The target was the ribonuclease toxin immunity protein CdiI from Bacillaceae.

Target sequence: MDFKKLNERSNDYIIDLYFEYIGKINFLTALEEFSHGSGFGILDAGCEFAQNFKNWEDGYFGDNGVQILFSPPLVEQDESFVINADDFFRGIERAITRFGFNHLQCEEHLKHIREKVK

Starting binder sequence: MTLEEYVKAIEKLGKRPVLVIGQLTEDDDDDSLYLVRLRSKGKYYPAFIVTKKELEEVLKARS

Structure prediction before any mutation:
């Protein structure tokens, strides 16, 4: 996956890049964290949920969605992308398929993630 | 202060910190070391170096 010219990429590209960097090995751990209402990160990539911020707190990026973050040296400078909840959820579903997990094995996580990410 | 104690302290402030994990050693066995950073309110807290077992215990406690 290419971390160059990210501002020219679609939201789906950014989401898929995040999950590819997290990797299959860490994917179920990420789903567990999402299902309990927090983002998750590996090294220079991570995400945060809007509902975890008050509008006066540093890092607030709006009332809804997920902010995906990439940091040096993965990228030349800090980059962030605000993703709506539906796009993020569909990205999770693509990653389940891409990594070869069974959607039934992830069903409980997906239910809770839908409840936590808005 | 342990990683688990630090996570609990942040959670008492009404926040669930984001864990940002990096493997420090090449092997993924019981002696593997991990760098864990906590992120909350748009900033990083001090990092911890933990064993695989310690990391798994924190993740399980958060489940």
């Amino acid at each position: 996956m290419d971390f160059k010219k990210l501002n020219e990429r679609s939201n789906d590209y950014i989401i898929d890049l995040y999950f590819e960097y997290i990797g299959k090995i860490n994917f179920l751990t990420a789903l567990e964290e999402f299902s309990h209402g927090s983002g998750f990160g590996i090294l220079d990539a991570g995400c945060e949920f809007a509902q975890n911020f008050k509008n006066w707190e540093d890092g607030y990026f709006g009332d809804n969605g997920v902010q995906i973050l990439f940091s040096p040296p993965l990228v030349e400078q800090d980059e962030s992308f605000v993703i709506n909840a539906d796009d993020f959820f569909r990205g999770i579903e693509r990653a389940i398929t891409r990594f070869g997990f069974n959607h039934l094995q992830c069903e409980e996580h997906l239910k809770h993630i839908r409840e936590k990410v808005k | 202060m342990t990683l688990e104690e630090y996570v609990k302290a942040i959670e008492k402030l009404g926040k669930r910190p984001v864990l940002v994990i990096g493997q420090l050693t090449e092997d993924d066995d019981d002696d593997s070391l991990y760098l864990v950073r906590l992120r909350s309110k748009g900033k990083y807290y001090p990092a911890f170096i933990v064993t695989k077992k310690e990391l798994e215990e924190v993740l399980k406690a958060r489940s």

All structures and outcomes here were computed, and none was measured in an experiment.

The first candidate carried Val20→Ala, in the binder's first strand, where valine lay against the target's Gly41, Ile42 and Leu43. It was predicted to bind far worse than the baseline, the best design so far and at this point the starting one. No reliable complex emerged, perhaps because alanine was too small to cover this patch.

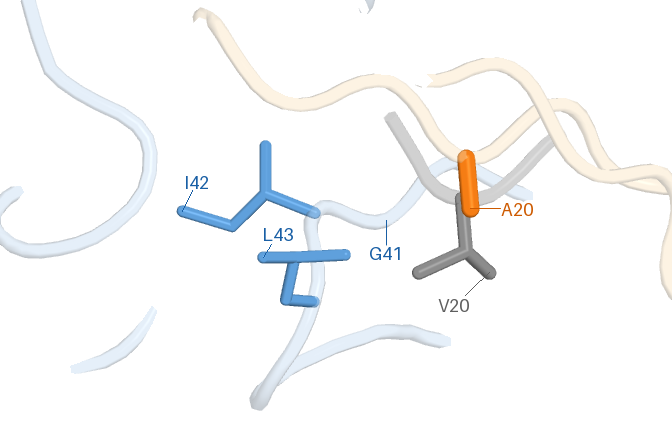
Val20→Ala beside the target's Gly41, Ile42 and Leu43, with the old side chain gray, the new one orange and target residues blue. Throughout, dashed lines are the polar contacts of just the one model drawn; some don't hold up in repeat predictions, and the text doesn't count them.

Next came Val20→Leu/Arg39→Ala/Leu59→Ile/Arg62→Gln. Besides Val20, this replaced Leu59, which touched the target's Thr29, and arginines that formed salt bridges with its Glu48 and Glu33, respectively. The predicted effect was strongly negative. The binder found no convincing position, plausibly for want of those charge pairs.

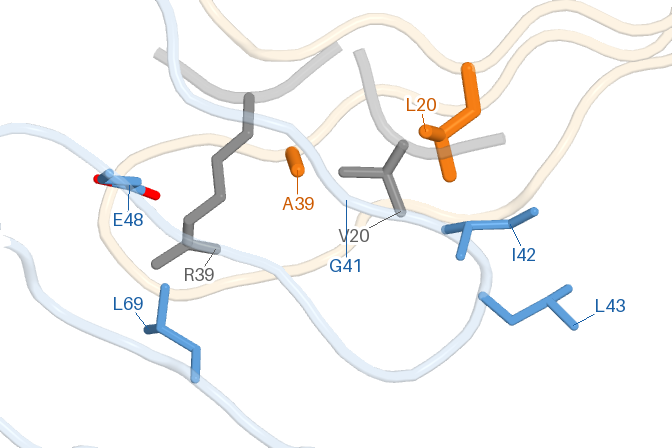
Val20→Leu/Arg39→Ala near the target's Gly41, Ile42, Leu43, Glu48 and Leu69.

In Ile21→Phe/Arg39→Tyr/Gly42→Arg/Ser63→His, the binder's Arg39 changed along with an isoleucine resting on the target's Phe40, a loop glycine that hardly reached the target, and a serine hydrogen-bonded to its Glu32. This candidate ranked much lower. Phe21 kept the backbone pairing and His63 the hydrogen bond, but salt bridges from binder positions 15, 16 and 39 vanished, a likely cost on this acidic surface.

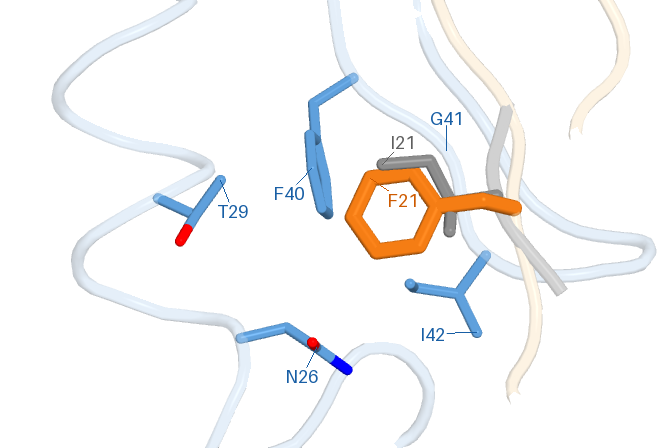
Ile21→Phe with the target's Phe40, Gly41 and Ile42.

Ser63→Gly removed only the binder's last side chain, the partner of the target's Glu32. It was predicted to be deleterious. Glycine just grazed Glu32 and His36, suggesting that the lost hydrogen bond had helped secure the end of the helix.

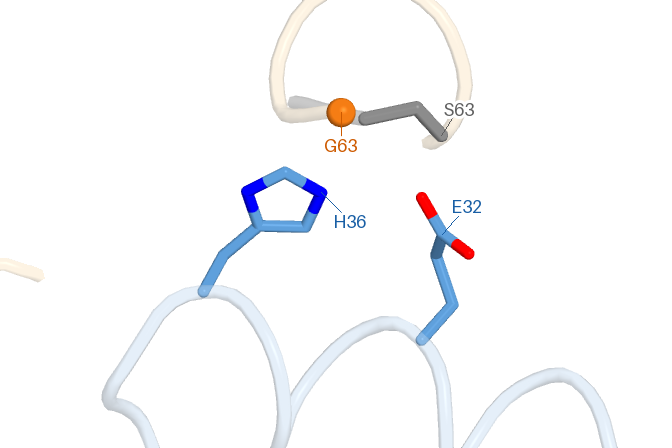
Ser63→Gly beside the target's Glu32 and His36.

Arg16→Ser/Arg62→Trp replaced both binder arginines paired with the target's Glu33; Arg16 also hydrogen-bonded to its Ser38 and His36 backbone. The result was expected to be a much weaker binder. It had no dependable placement, possibly because neither replacement could balance the glutamate's charge.

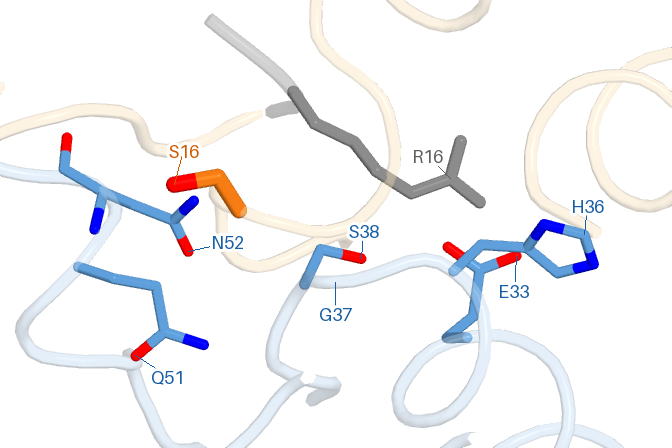
Arg16→Ser, overlaid on the baseline's pose, near the target's Glu33, His36 and Ser38.

Lys15→Arg/Asp30→Glu involved two binder loop residues. Lys15 paired with the target's Glu57 and bonded to its Asn52 backbone, while Asp30 made no lasting contact. The candidate was predicted to bind better and became the baseline. Arg15 kept the salt bridge without the backbone bond, and Glu30 stayed clear of the target. Arginine's broader charged group may have suited Glu57, but neither mutation was tested alone.

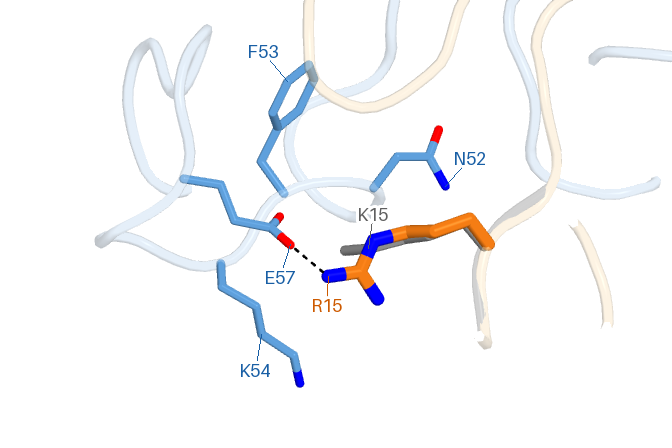
Lys15→Arg with the target's Asn52, Lys54 and Glu57.

Arg15→Lys/Arg37→Ala/Arg39→Met/Gly42→Asp changed the binder arginines that met the target's Glu57, Leu43 backbone and Glu48, plus the glycine near Glu48 and Asp58. It ranked far lower, with no trustworthy complex. Removing positive charge while adding negative charge probably sat poorly with these carboxylates.

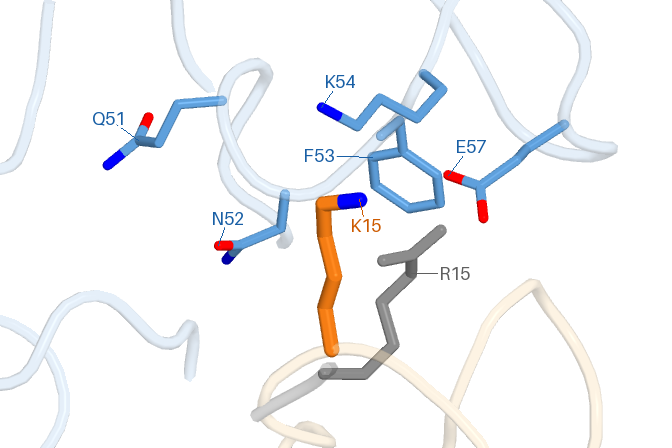
Arg15→Lys near the target's Asn52, Lys54 and Glu57.

Of the binder residues in Pro17→Ala/Val20→Phe/Tyr34→Lys/Ala47→Pro, only Val20 lay firmly on the target, while Pro17 brushed its Ser38. The predicted effect was negative. Phe20 reached the target's Ala45 and Gly46, but the binder's Arg15 and Arg16 switched partners and lost their salt bridges. Removing the neighboring proline may have loosened their loop.

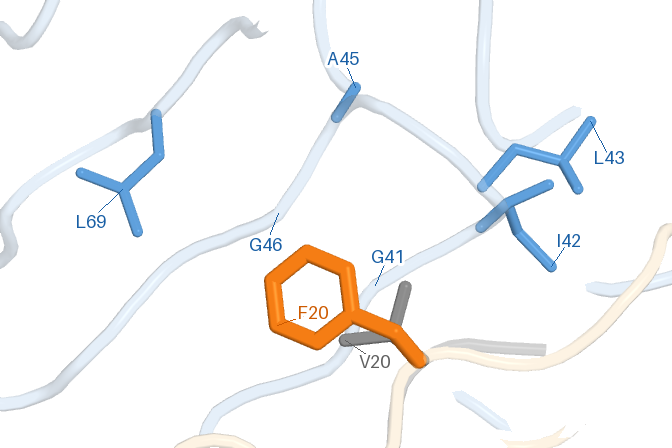
Val20→Phe among the target's Gly41, Ile42, Leu43, Ala45 and Gly46.

Val18→Ile enlarged a binder strand residue lying over the target's Gly39 and Phe40. This was predicted to bind worse. Isoleucine also reached the target's Glu48, while the binder's Arg39 stopped packing there and its Val20 left Ile42, so the extra methyl group seemed to crowd its neighbors.

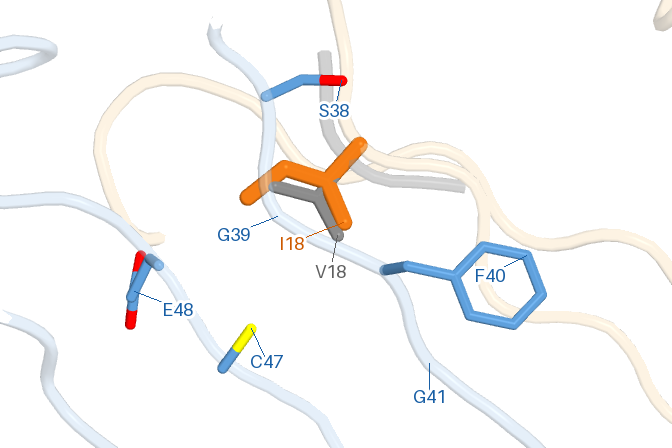
Val18→Ile with the target's Gly39, Phe40 and Glu48.

Val20→Asp/Arg39→Leu/Lys41→Arg/Leu59→Phe altered side chains that faced, in turn, the target's Gly41 to Leu43, Glu48, Glu57 and Thr29. It was predicted to be highly deleterious. Asp20 hydrogen-bonded to the target backbone and Phe59 reached Glu33 and Phe40, but Leu39 could form no salt bridge. That loss and a charge on a nonpolar patch may have outweighed the gains.

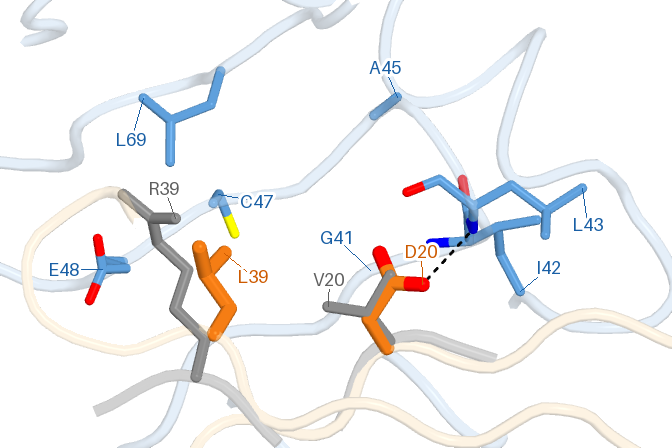
Val20→Asp/Arg39→Leu near the target's Ile42, Leu43, Glu48 and Leu69.

Arg37→Tyr, in the binder's second strand, replaced a hydrogen-bond donor to the target's Leu43 backbone. The candidate ranked lower. Tyrosine made no stable contact, and the binder's Arg39 slipped off the target's Leu69; arginine's flexible reach was probably needed.

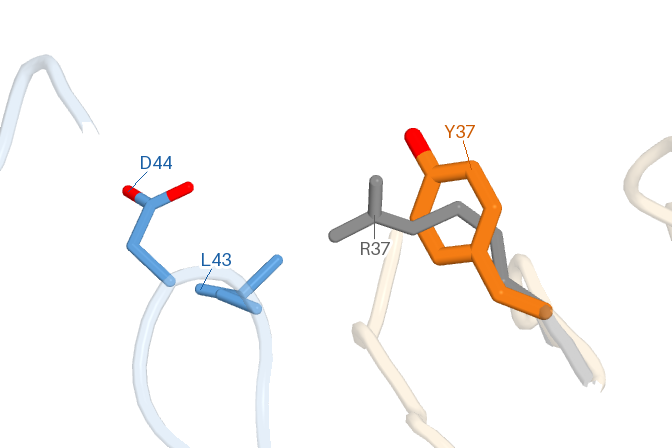
Arg37→Tyr beside the target's Leu43 and Asp44.

With Arg16→His, the mutation fell on the binder side chain spanning the target's Glu33 and His36 to Ser38. The design was expected to be a far weaker binder. Histidine touched only the target's Asn52, and the binder's Ser63 lost its bond to Glu32. Shorter and mostly uncharged, histidine apparently could not sustain arginine's network.

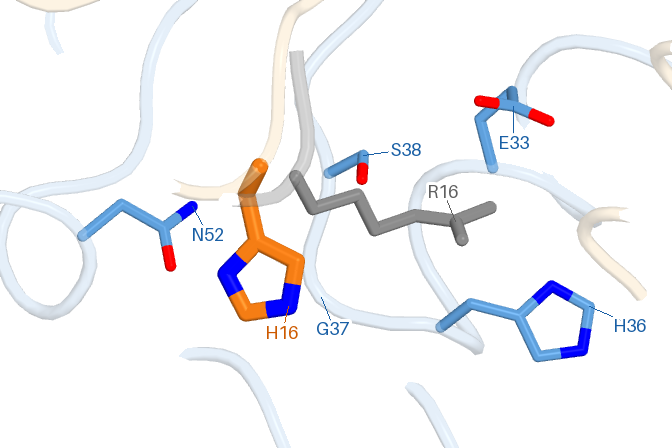
Arg16→His with the target's Glu33, His36, Ser38 and Asn52.

Arg16→Ser/Leu19→Phe/Arg39→His/Lys41→Arg changed the binder's partners for the target's Glu33, Glu48 and Glu57, and a leucine whose backbone paired with its Gly41. The predicted effect was sharply negative. No clear binding mode remained, consistent with a reliance on Arg16 and Arg39.

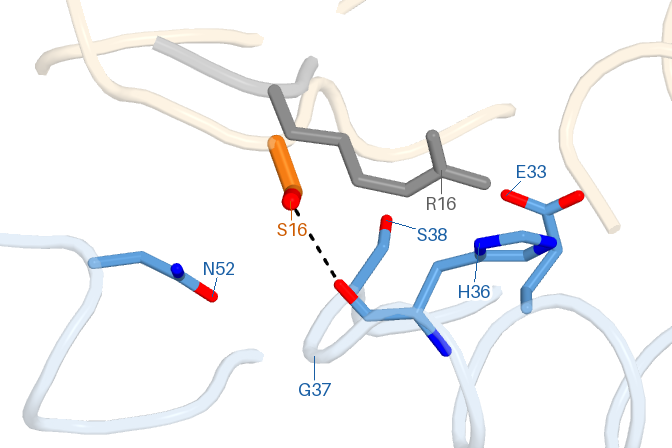
Arg16→Ser near the target's Glu33, His36 and Ser38.

Val20→Ile/Arg37→Leu/Lys41→Glu/Leu59→Thr revisited the binder residues over the target's Gly41 to Leu43, Glu57 and Thr29. This candidate was predicted to bind much worse, and its placement was uncertain. Leucine could not replace Arg37's hydrogen bond, and the new glutamate may have repelled Glu57.

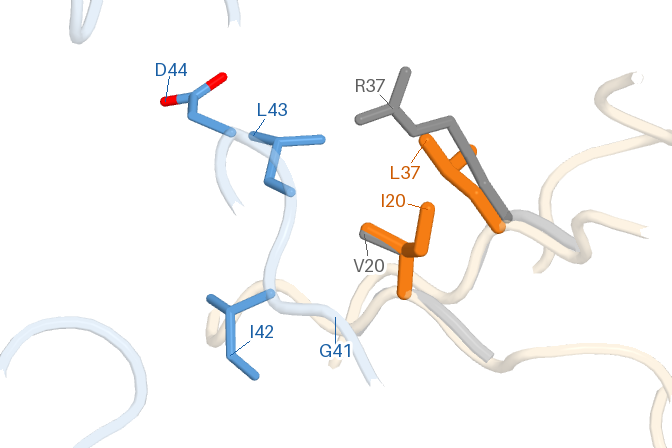
Val20→Ile/Arg37→Leu near the target's Gly41, Ile42, Leu43 and Asp44.

Val20→Phe was then made alone, at the site over the target's Gly41, Ile42 and Leu43. It was predicted to be beneficial and was carried forward. The ring lay across the target's Gly41, Ala45 and Gly46, whose minimal side chains likely left room for a broad, flat group. Its earlier showing thus probably reflected the accompanying mutations.

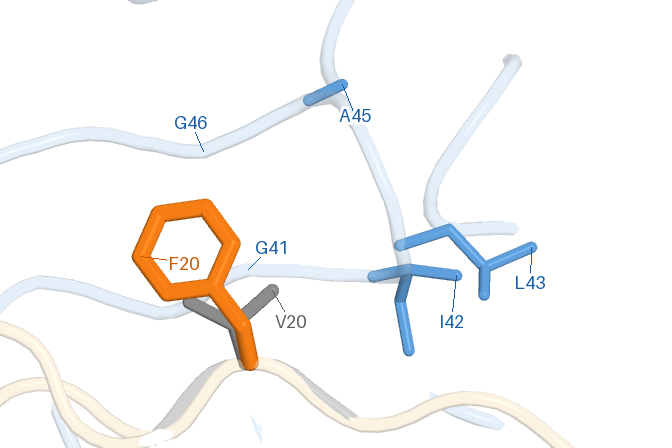
Val20→Phe with the target's Gly41, Ile42, Leu43, Ala45 and Gly46.

Ala9→Glu/Glu11→Ser changed residues in the binder's first helix that had no sustained contact with the target. It ranked lower. The replacements made none either, so the contacts offered no explanation.

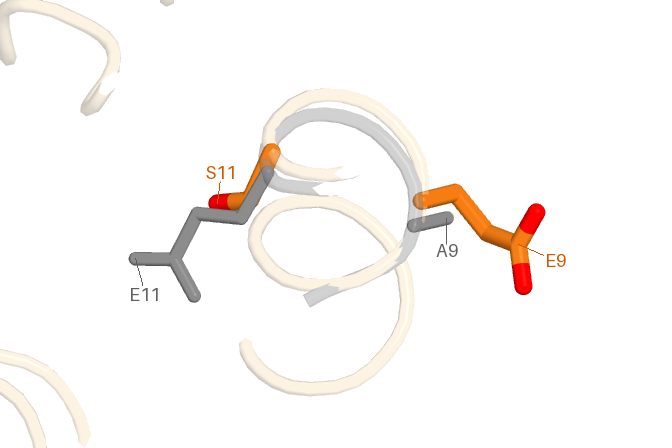
Ala9→Glu/Glu11→Ser, with no target residue close enough to draw.

In Glu4→Gln/Arg15→Lys/Phe20→Val/Leu59→Lys, Glu4 lay off the interface, Arg15 now rested on the target's Asn52 and Lys54, Phe20 covered its small residues, and Leu59 touched its Thr29. The candidate was predicted to bind far worse. The binder shifted, with Val20 touching only Gly41 and Lys15 scarcely reaching Glu57. Losing the ring probably contributed.

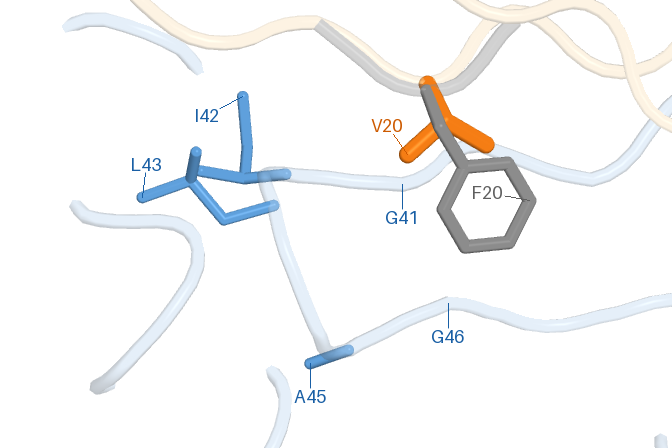
Phe20→Val beside the target's Gly41, Ala45 and Gly46.

Tyr6→Phe/Ala9→Glu/Asp29→Thr/Ala47→Pro altered binder helix and loop residues, none in regular contact with the target. The predicted effect was positive, and all were kept. They remained off the interface, but the binder's Arg16 regained a bond to the target's His36 backbone that had lapsed when Phe20 arrived. Its Arg15 paired with Glu57, while its Lys41 lost a salt bridge there. The benefit was presumably indirect and could not be assigned to any one mutation.

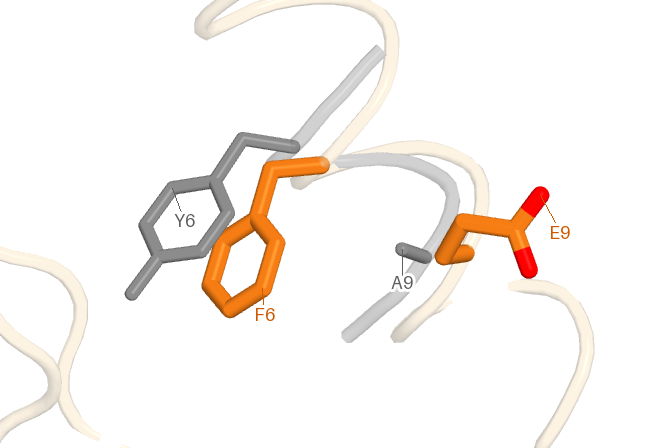
Tyr6→Phe/Ala9→Glu, with no target residue near enough to show.

That candidate was the best overall and was predicted to bind far better than the starting design. It carried Tyr6→Phe/Ala9→Glu/Lys15→Arg/Val20→Phe/Asp29→Thr/Asp30→Glu/Ala47→Pro.

Final binder sequence: MTLEEFVKEIEKLGRRPVLFIGQLTEDDTEDSLYLVRLRSKGKYYPPFIVTKKELEEVLKARS

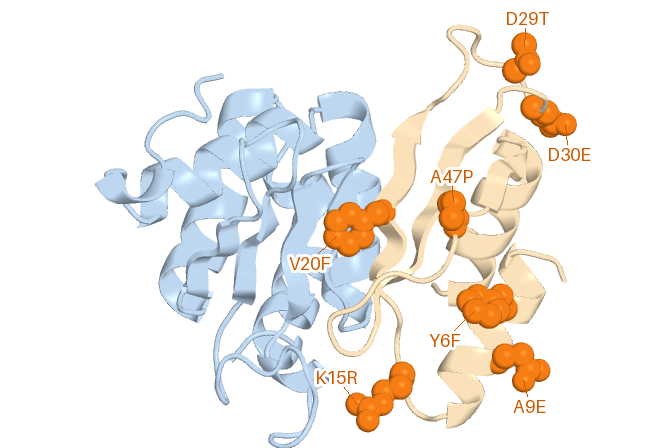
The final complex, with the target pale blue, the binder pale orange and side chains that differ from the start as orange spheres.

The predictions favored a binder strand whose backbone, at Leu19 and Ile21, paired with the target's Gly41 and Leu43. Along it, they preferred a compact valine at 18, an aromatic ring at 20 over the target's Gly41, Ala45 and Gly46, and a nonpolar residue at 21 against its Phe40.

Around that strand, they favored long, positive side chains facing the target's glutamates: Arg16 and Arg62 at Glu33, Arg39 at Glu48, and Arg15 and Lys41 near Glu57. The binder's Ser63 hydrogen-bonded to Glu32, and its Leu59 rested on Thr29. Support was clearest for binder positions 16, 18, 20, 37 and 63, each changed alone, although Arg37's backbone bond was not evident in the final model.

The changes to avoid, by these predictions, were shrinking position 20, enlarging position 18, replacing Arg16 or Arg37, and removing the hydroxyl at 63. With less certainty, since the evidence came from combined mutations, the same went for losing Arg39 or placing acidic side chains opposite the target's own.